Nanobody variants against a cyanobacterial MpsC domain-containing protein

The starting design was a 123-residue nanobody (VHH) modelled against the Na+-translocating membrane potential-generating system MpsC domain-containing protein from Cyanophyceae.

Target: MHSQIEDFSNLEMILAERIQCLFINQLGHQPKDIYCRLLDKKLTIVVENAITKPEKLLISAGYKEIVEKARNSIEKILQPQLKQIIEEVTTSKISNILFATHLDTNYVSVIALFANKYGSSFKQKG

Starting design: EVQLVESGGGVVQPGRSLRLSCAASGFTFSRSVMHWVRQAPGKGLEWIGNINPIGITRYNPSLKSLVTISRDDSTNTLYLQMNSLRAEDTAIYYCAREYFDPGSDDDGVLDYWGKGTLVTVSS

Computed backbone of the complex, before any changes:
Amino acid sequence: MHSQIEDFSNLEMILAERIQCLFINQLGHQPKDIYCRLLDKKLTIVVENAITKPEKLLISAGYKEIVEKARNSIEKILQPQLKQIIEEVTTSKISNILFATHLDTNYVSVIALFANKYGSSFKQKG
Amino acid sequence: EVQLVESGGGVVQPGRSLRLSCAASGFTFSRSVMHWVRQAPGKGLEWIGNINPIGITRYNPSLKSLVTISRDDSTNTLYLQMNSLRAEDTAIYYCAREYFDPGSDDDGVLDYWGKGTLVTVSS
């Protein structure tokens, strides 16, 4: 059978589940929803209710700039783990991951770009 | 047991097209990164390209306009379409499976290879 229509909904669902576990395990926080879309050699991830309770407390007390800086650092720490999750689930290498945290609207967006051109580098096993 | 069996090789005139097939068994083909590699007589191995489970292909830049890799996961079959064949395309063509290593900076090792199919482009 020729595949005429690409349907990645199963992979997208597995990704959302794995990323939810990442938030729980690393931040102790369960997002409301995680949406993943594989399209045109890109993965788009939207995390709703991504901001933790301590971060919300700080924002409400006027310390938004501290949360922005902390979130930037947290995302850098999480990036290798997210890359590994994406590569494990999709069996595809990532060339770049772009984060944007939206504190005012309480979501995180992520764009992951899959490697398009790779040098002809391979190793033959034994 | 993992097996990869190429077919579709033979003698073909320059300028013609040829499609090679690779029948896979003994592993979950639909979750595997698959490659095509060729070896011309007396030459080293030349990577042609690959295709991953989500259908993203990558090609050797010198060949990208001449070849197309596709897969049919329902029949566990990998394909290589070659167009506008030339004498320098004479080679043994192999399909291979990648041992995918997530998180690694390097491409994975090609751990299983087929026996190859010979394509001869006669002038």

All structures and mutation effects came from computation, and none was measured experimentally. Numbering is sequential along each chain and follows no antibody scheme.

In CDR2, binder Ile54 sat in a largely hydrophobic patch formed by target Phe8, Leu38, Thr90 and Phe114, while binder Arg58 lay along target Asn116, Lys117 and Tyr118. In CDR3, binder Phe100 covered target Glu87 and Thr91 through Lys93, and the following stretch of backbone hydrogen-bonded to target Glu87 and Lys93. Near the target's C-terminus, Phe122 rested among binder Val37, Leu45, Trp47 and Leu110. Each variant was built on the baseline, meaning the best design so far, and compared with it.

1. R31Y, V33A and D107S together gave a predicted loss, and the starting design remained the baseline. In CDR1, binder Arg31 had only grazed target Glu88, Val89 and Thr91, and binder Val33 had just reached the same threonine. Binder Asp107 had lain against target Tyr118 and Ser121. The variant could not be placed reliably on the target, so its contacts offered no explanation.

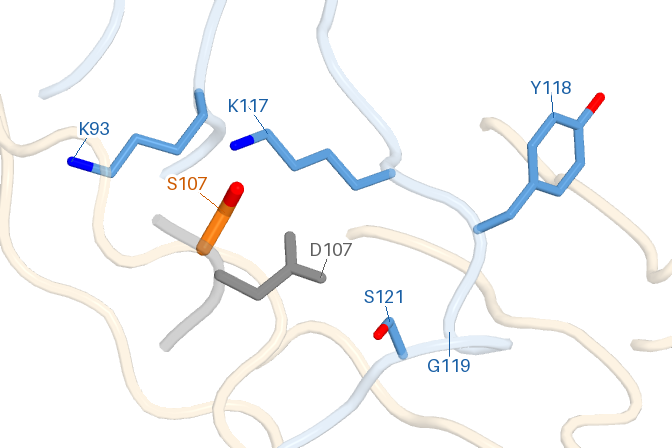
D107S near target Lys117, Tyr118 and Ser121, with the old side chain in gray, the new one in orange and target residues in blue. Only one of the repeated predictions is pictured each time, with dashes for its possible hydrogen bonds; only those that persist from model to model count as bonds in the text.

2. With R31K, predicted binding was essentially unchanged. Binder Arg31 had skimmed target Glu88, Val89 and Thr91, and the lysine skimmed only the threonine. Exchanging two long, positive side chains at the rim of the interface probably altered little. The mutation was not kept.

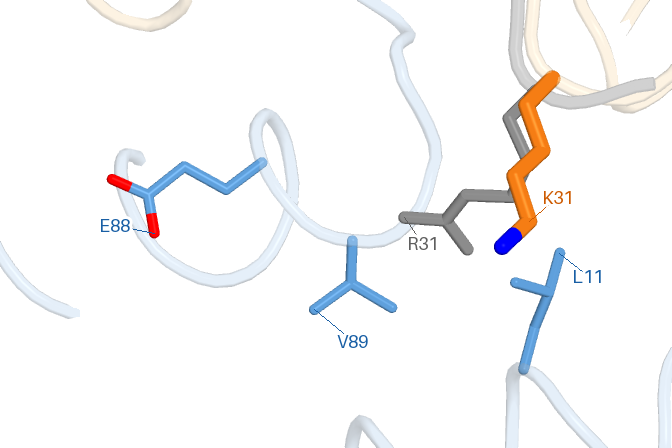
R31K beside target Leu11, Glu88 and Val89.

3. Computed binding went down with I54Y, R58E and D106Y, and the baseline stood. No dependable pose emerged. A tyrosine at binder position 54 may have been too bulky or polar for the patch around target Phe8 and Phe114, while R58E reversed a charge beside target Lys117. Binder Asp106 had made only glancing contact with target Lys93. The three effects could not be separated.

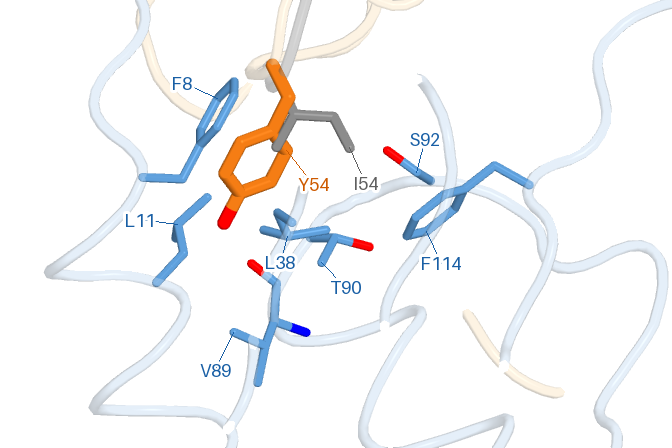
I54Y, overlaid on the earlier design's pose, among target Phe8, Leu38, Thr90 and Phe114.

4. I54F, F100E and L110Y were expected to reduce affinity and were dropped. The variant's placement was uncertain. Judging from the old contacts, F100E replaced a broad aromatic surface with a negative charge near target Glu87. The larger rings at binder positions 54 and 110 also had to be accommodated at the hydrophobic patch and target Phe122, respectively, so no single cause could be assigned.

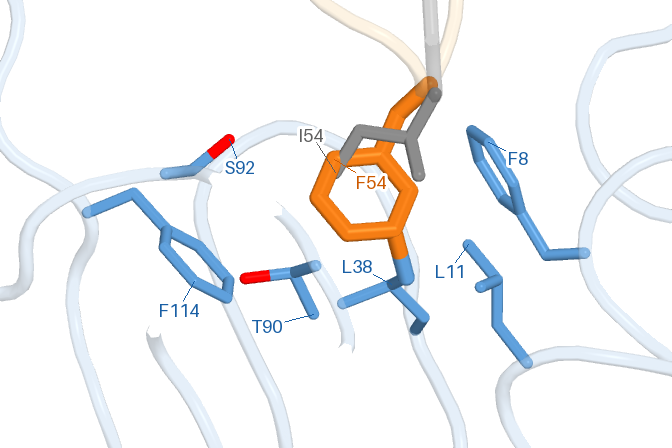
I54F with target Phe8, Leu38, Thr90 and Phe114.

5. I54L, F100W and D101R produced a predicted gain, and this variant became the baseline. Binder Leu54 kept the isoleucine's partners and added target Ser92, while binder Trp100 covered the same residues as the phenylalanine with a larger ring. Binder Arg101 had no persistent contact, and the backbone hydrogen bonds from binder positions 101 and 104 to target Lys93 disappeared. The pose shifted, with binder Arg31 now hydrogen-bonding to the backbone of target Glu88. Better packing may have outweighed the lost bonds, but the gain belonged to the set.

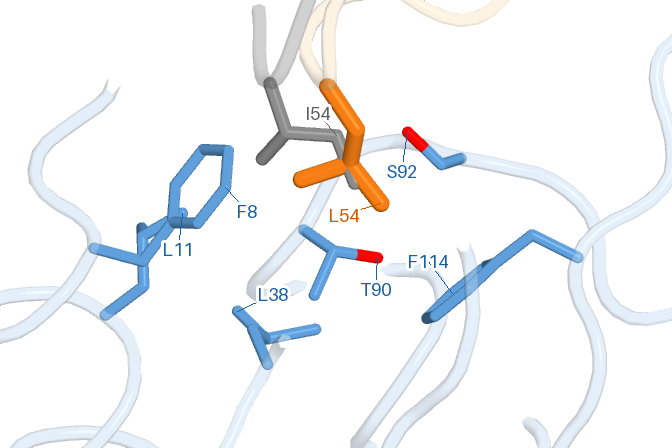
I54L among target Phe8, Leu38, Thr90, Ser92 and Phe114.

6. R58K alone brought a large predicted gain and was carried forward. In the shifted baseline, binder Arg58 had touched only target Asn116. The lysine lay along target Asn116, Lys117 and Tyr118 and hydrogen-bonded to the asparagine's backbone. Further hydrogen bonds linked binder Asn50 to the backbone of target Lys117, binder Asn52 to target Asn116, and the backbone of binder Asp105 to target Lys117. Since the charge was unchanged, lysine's smaller tip probably let this target loop settle closer to the nanobody.

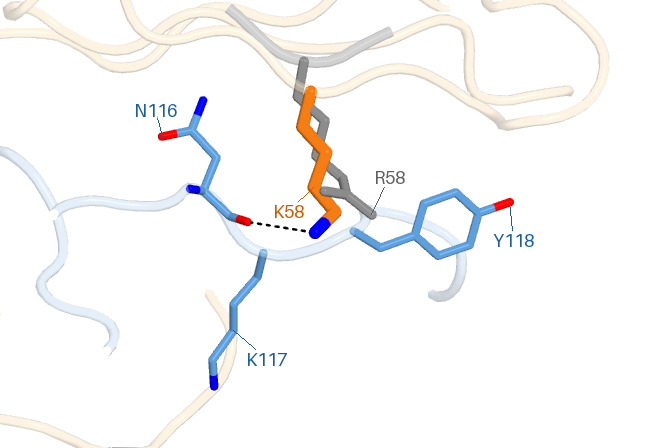
R58K alongside target Asn116, Lys117 and Tyr118.

7. Predicted binding was improved by P102A and L110W, and both joined the baseline. Binder Ala102 touched target Glu87 and Glu88, as the proline had. Where binder Leu110 had met only target Phe122, the tryptophan also reached target Gly119, and its backbone hydrogen-bonded to the backbones of target Lys123 and Lys125. Target Phe122 left binder Val37 and Trp47 for binder His35 and Glu98, and binder Asp107 gained a hydrogen bond to target Ser121. This reseating of the target's tail plausibly explained the gain, although neither mutation was tested alone.

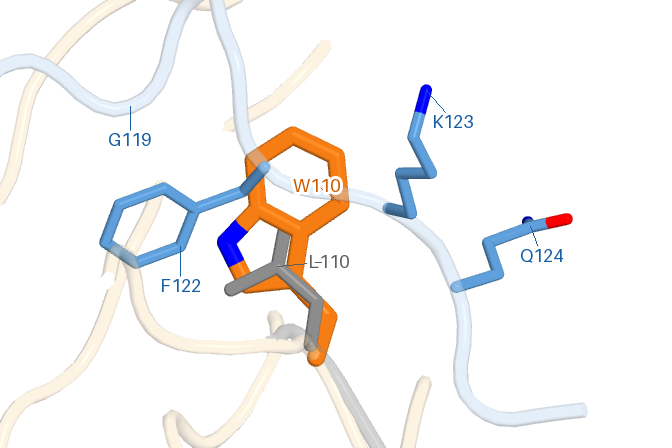
L110W with target Gly119, Phe122, Lys123 and Gln124.

8. R31Y, G108D and D111E sent computed binding sharply down and were discarded. By now binder Arg31 was hydrogen-bonding to the backbones of target Glu88 and Val89, an arrangement tyrosine would be unlikely to reproduce. Binder Gly108 had brushed target Phe122 and Lys123, perhaps leaving little room for a side chain, and binder Asp111 had rested on target Lys125. Without a trustworthy pose, these explanations remained tentative.

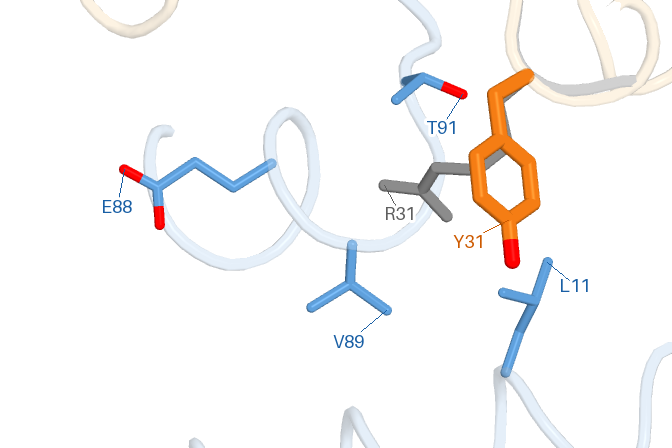
R31Y, superposed on the earlier design's pose, near target Glu88, Val89 and Thr91.

9. The reversions L54I, A102P and W110L resulted in a predicted loss, leaving the baseline in place. Binder Ile54 kept the leucine's contacts and added target Leu38, and binder Pro102 kept the alanine's. Binder Leu110, however, lacked the contact with target Gly119 and the backbone pairing with target Lys123 and Lys125. Target Phe122 moved from binder His35 to binder Val37, Trp47 and Trp113, and binder Arg31 lost its bond to target Val89. The result again suggested that the tail's arrangement mattered.

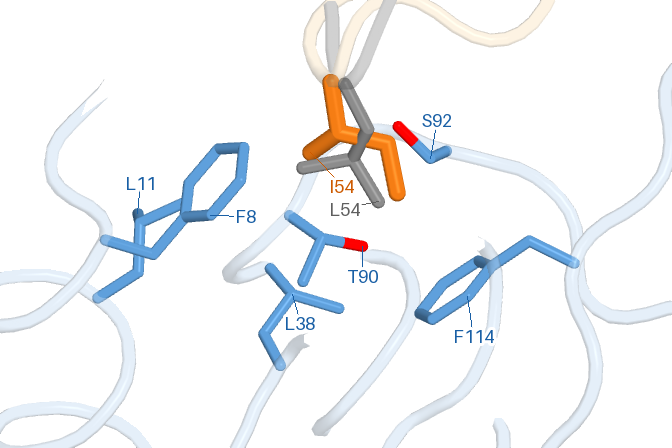
L54I among target Phe8, Leu38, Ser92 and Phe114.

10. K58L with W110E left predicted binding about level, and the pair was not adopted. Binder Leu58 still lay along target Asn116 through Tyr118, without the lysine's hydrogen bond. Binder Glu110 exchanged the tryptophan's contacts for hydrogen bonds to the side chain and backbone of target Ser120. Target Phe122 relocated to binder Trp47, Asn60 and Pro61. The tail apparently had another workable arrangement, whose new contacts may have offset those lost.

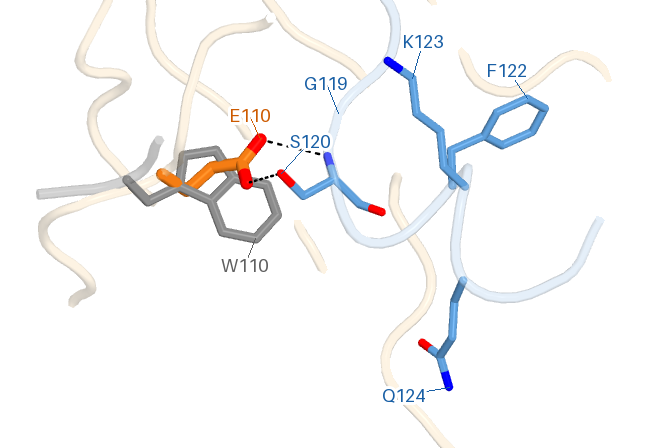
W110E near target Gly119, Ser120, Phe122 and Lys123.

11. A large predicted loss followed R31Y and H35G, so neither was retained. The complex could not be modelled with confidence. R31Y removed the side chain that had bonded to the backbones of target Glu88 and Val89, and H35G removed a ring that had supported target Phe122. Two separate parts of the interface may therefore have suffered at once.

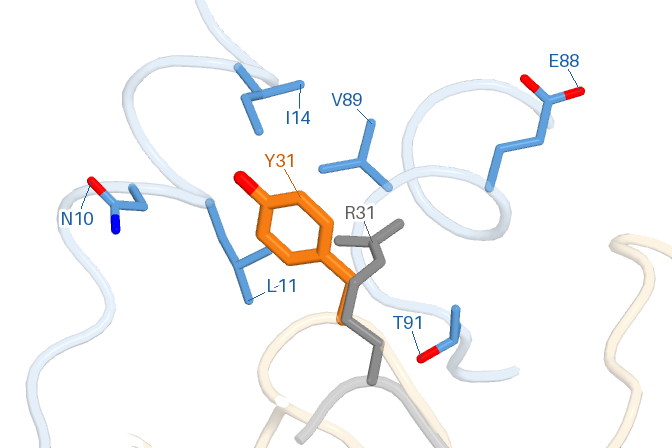
R31Y with target Leu11, Ile14, Glu88, Val89 and Thr91.

12. K58D and D106Y were expected to reduce affinity greatly, and the baseline held. Binder Asp58 still touched target Asn116 and Lys117 but lost the hydrogen bond and the reach to target Tyr118. Binder Tyr106 found no stable partner, where the aspartate had grazed target Lys117. Binder Trp47, Asn50 and Pro61 lost contacts with target Gly119, Lys117 and Tyr118, respectively, although binder Glu98 gained a salt bridge to target Lys93. A short acid, unable to donate lysine's hydrogen bond, probably suited this loop poorly, but D106Y may have contributed.

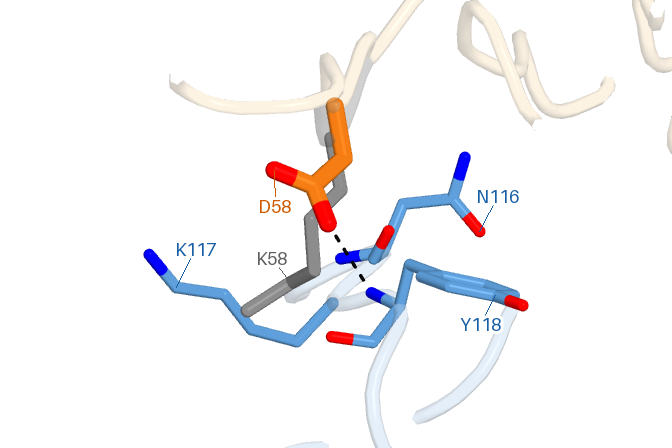
K58D alongside target Asn116, Lys117 and Tyr118.

13. With R31Y, I51V and D105T, predicted binding was strongly reduced, and the variant was set aside. No reliable pose was found. Binder Asp105 had formed salt bridges with target Lys83 and Lys93, which neutral threonine could not replace, and the side-chain bonds of binder Arg31 were again given up. Binder Ile51 had scarcely reached target Asn116. Lost polar contacts were a plausible cause.

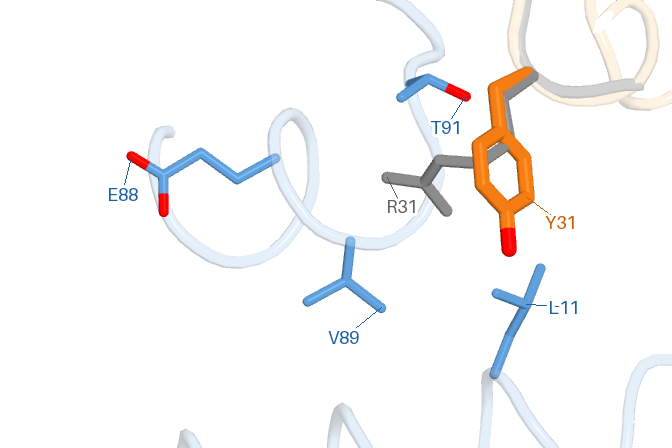
R31Y, placed on the earlier design's pose, beside target Leu11, Glu88, Val89 and Thr91.

14. Computed binding fell steeply for A102V and W110S, which were not carried forward. Serine lacked the broad surface that binder Trp110 had offered target Gly119 and Phe122, and a branched valine at binder position 102 may have crowded target Glu87 and Glu88. The modelled pose was too uncertain to check either idea.

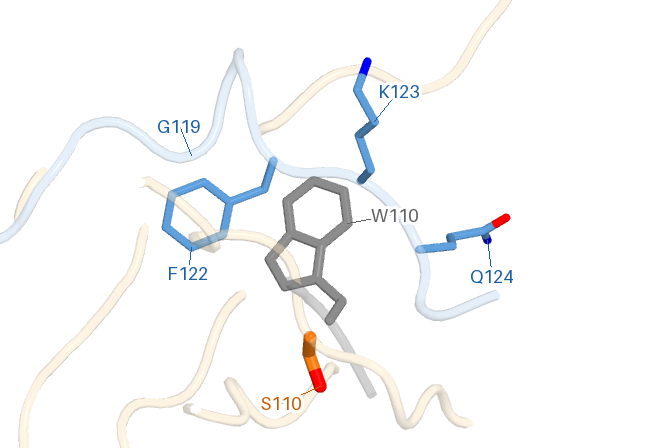
W110S, overlaid on the earlier design's pose, with target Gly119, Phe122, Lys123 and Gln124.

15. W110Y made no appreciable difference to predicted binding, and the baseline kept tryptophan. Binder Tyr110 preserved the packing against target Phe122 and the backbone pairing with target Lys123 and Lys125. It replaced the packing against target Gly119 with a hydrogen bond to that residue's backbone. Either aromatic side chain seemed able to hold the tail.

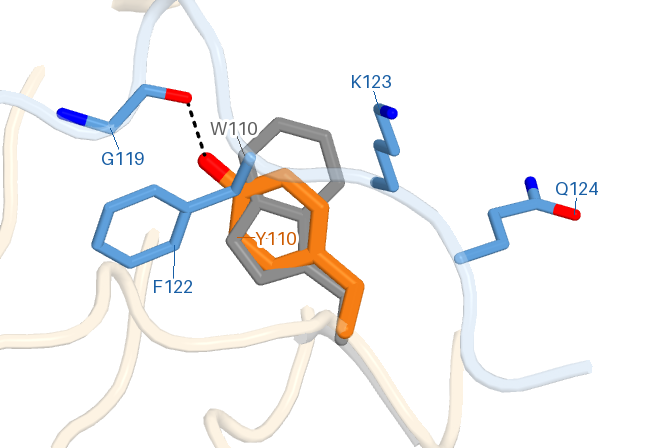
W110Y near target Gly119, Phe122, Lys123 and Gln124.

16. G103K, D106Y and D107G led to a large predicted loss and were rejected. Binder Asp107 had formed a salt bridge with target Lys117, hydrogen-bonded to target Ser121 and touched target Phe122, and glycine had no side chain to do this work. Binder Gly103 had bonded through its backbone to target Glu87, possibly in a conformation less accessible to lysine. Binder Asp106 had been peripheral. With no credible pose, the cause stayed unresolved.

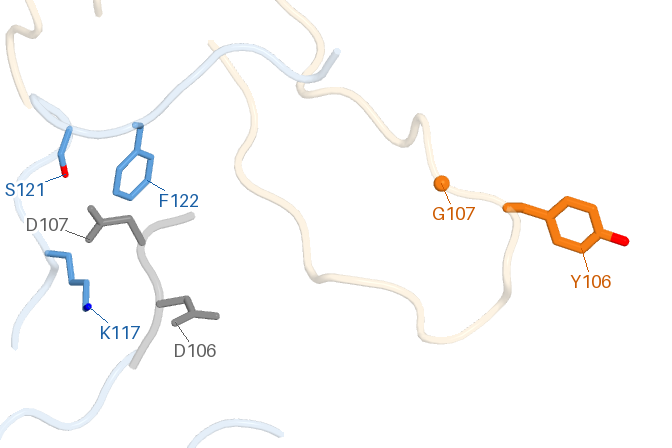
D107G and D106Y, laid onto the earlier design's pose, near target Lys117, Ser121 and Phe122.

The best design overall was variant 7, carrying I54L, R58K, F100W, D101R, P102A and L110W. Its predicted binding was greatly improved over the start, and its interface was modelled with confidence.

Final design: EVQLVESGGGVVQPGRSLRLSCAASGFTFSRSVMHWVRQAPGKGLEWIGNINPLGITKYNPSLKSLVTISRDDSTNTLYLQMNSLRAEDTAIYYCAREYWRAGSDDDGVWDYWGKGTLVTVSS

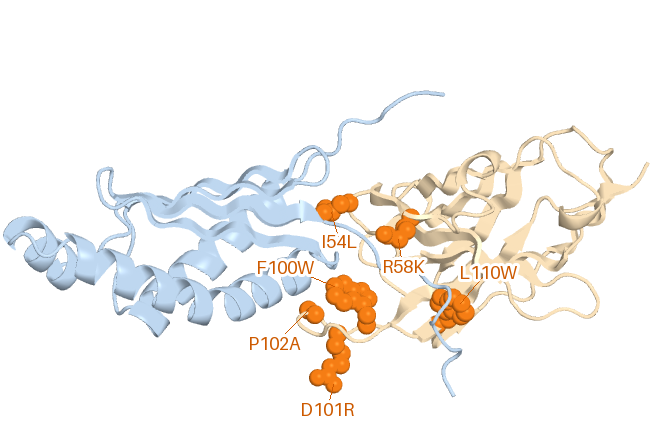
The final complex, with the target in pale blue, the binder in pale orange and side chains that differ from the start as orange spheres.

The predictions favored a binder that held the target's C-terminal stretch from Asn116 to Lys125. The clearest evidence was at binder position 58, where lysine combined packing along the loop with a hydrogen bond to its backbone and gave the only gain traced to one mutation. Leucine there was tolerated alongside W110E. At binder position 110, tryptophan or tyrosine supported target Phe122 while pairing backbones with the tail, and glutamate offered a polar alternative in the company of K58L.

Elsewhere, the favored design placed aliphatic binder Leu54 against target Phe8 and Phe114, aromatic binder Trp100 over target Thr91 through Lys93, and small binder Ala102 beside target Glu87 and Glu88, although each arrived with other mutations. Polar anchors completed the interface: binder Arg31 at the backbones of target Glu88 and Val89, binder Asp105 facing target Lys83 and Lys93, and binder Asp107 facing target Lys117.

The predictions disfavored binders with tyrosine at position 31 or 106, an aromatic ring at 54, an acid at 58 or 100, or serine at 110, as well as those giving up His35, Asp105 or Asp107. All of these changes were tested only in combinations, so their individual costs remained uncertain.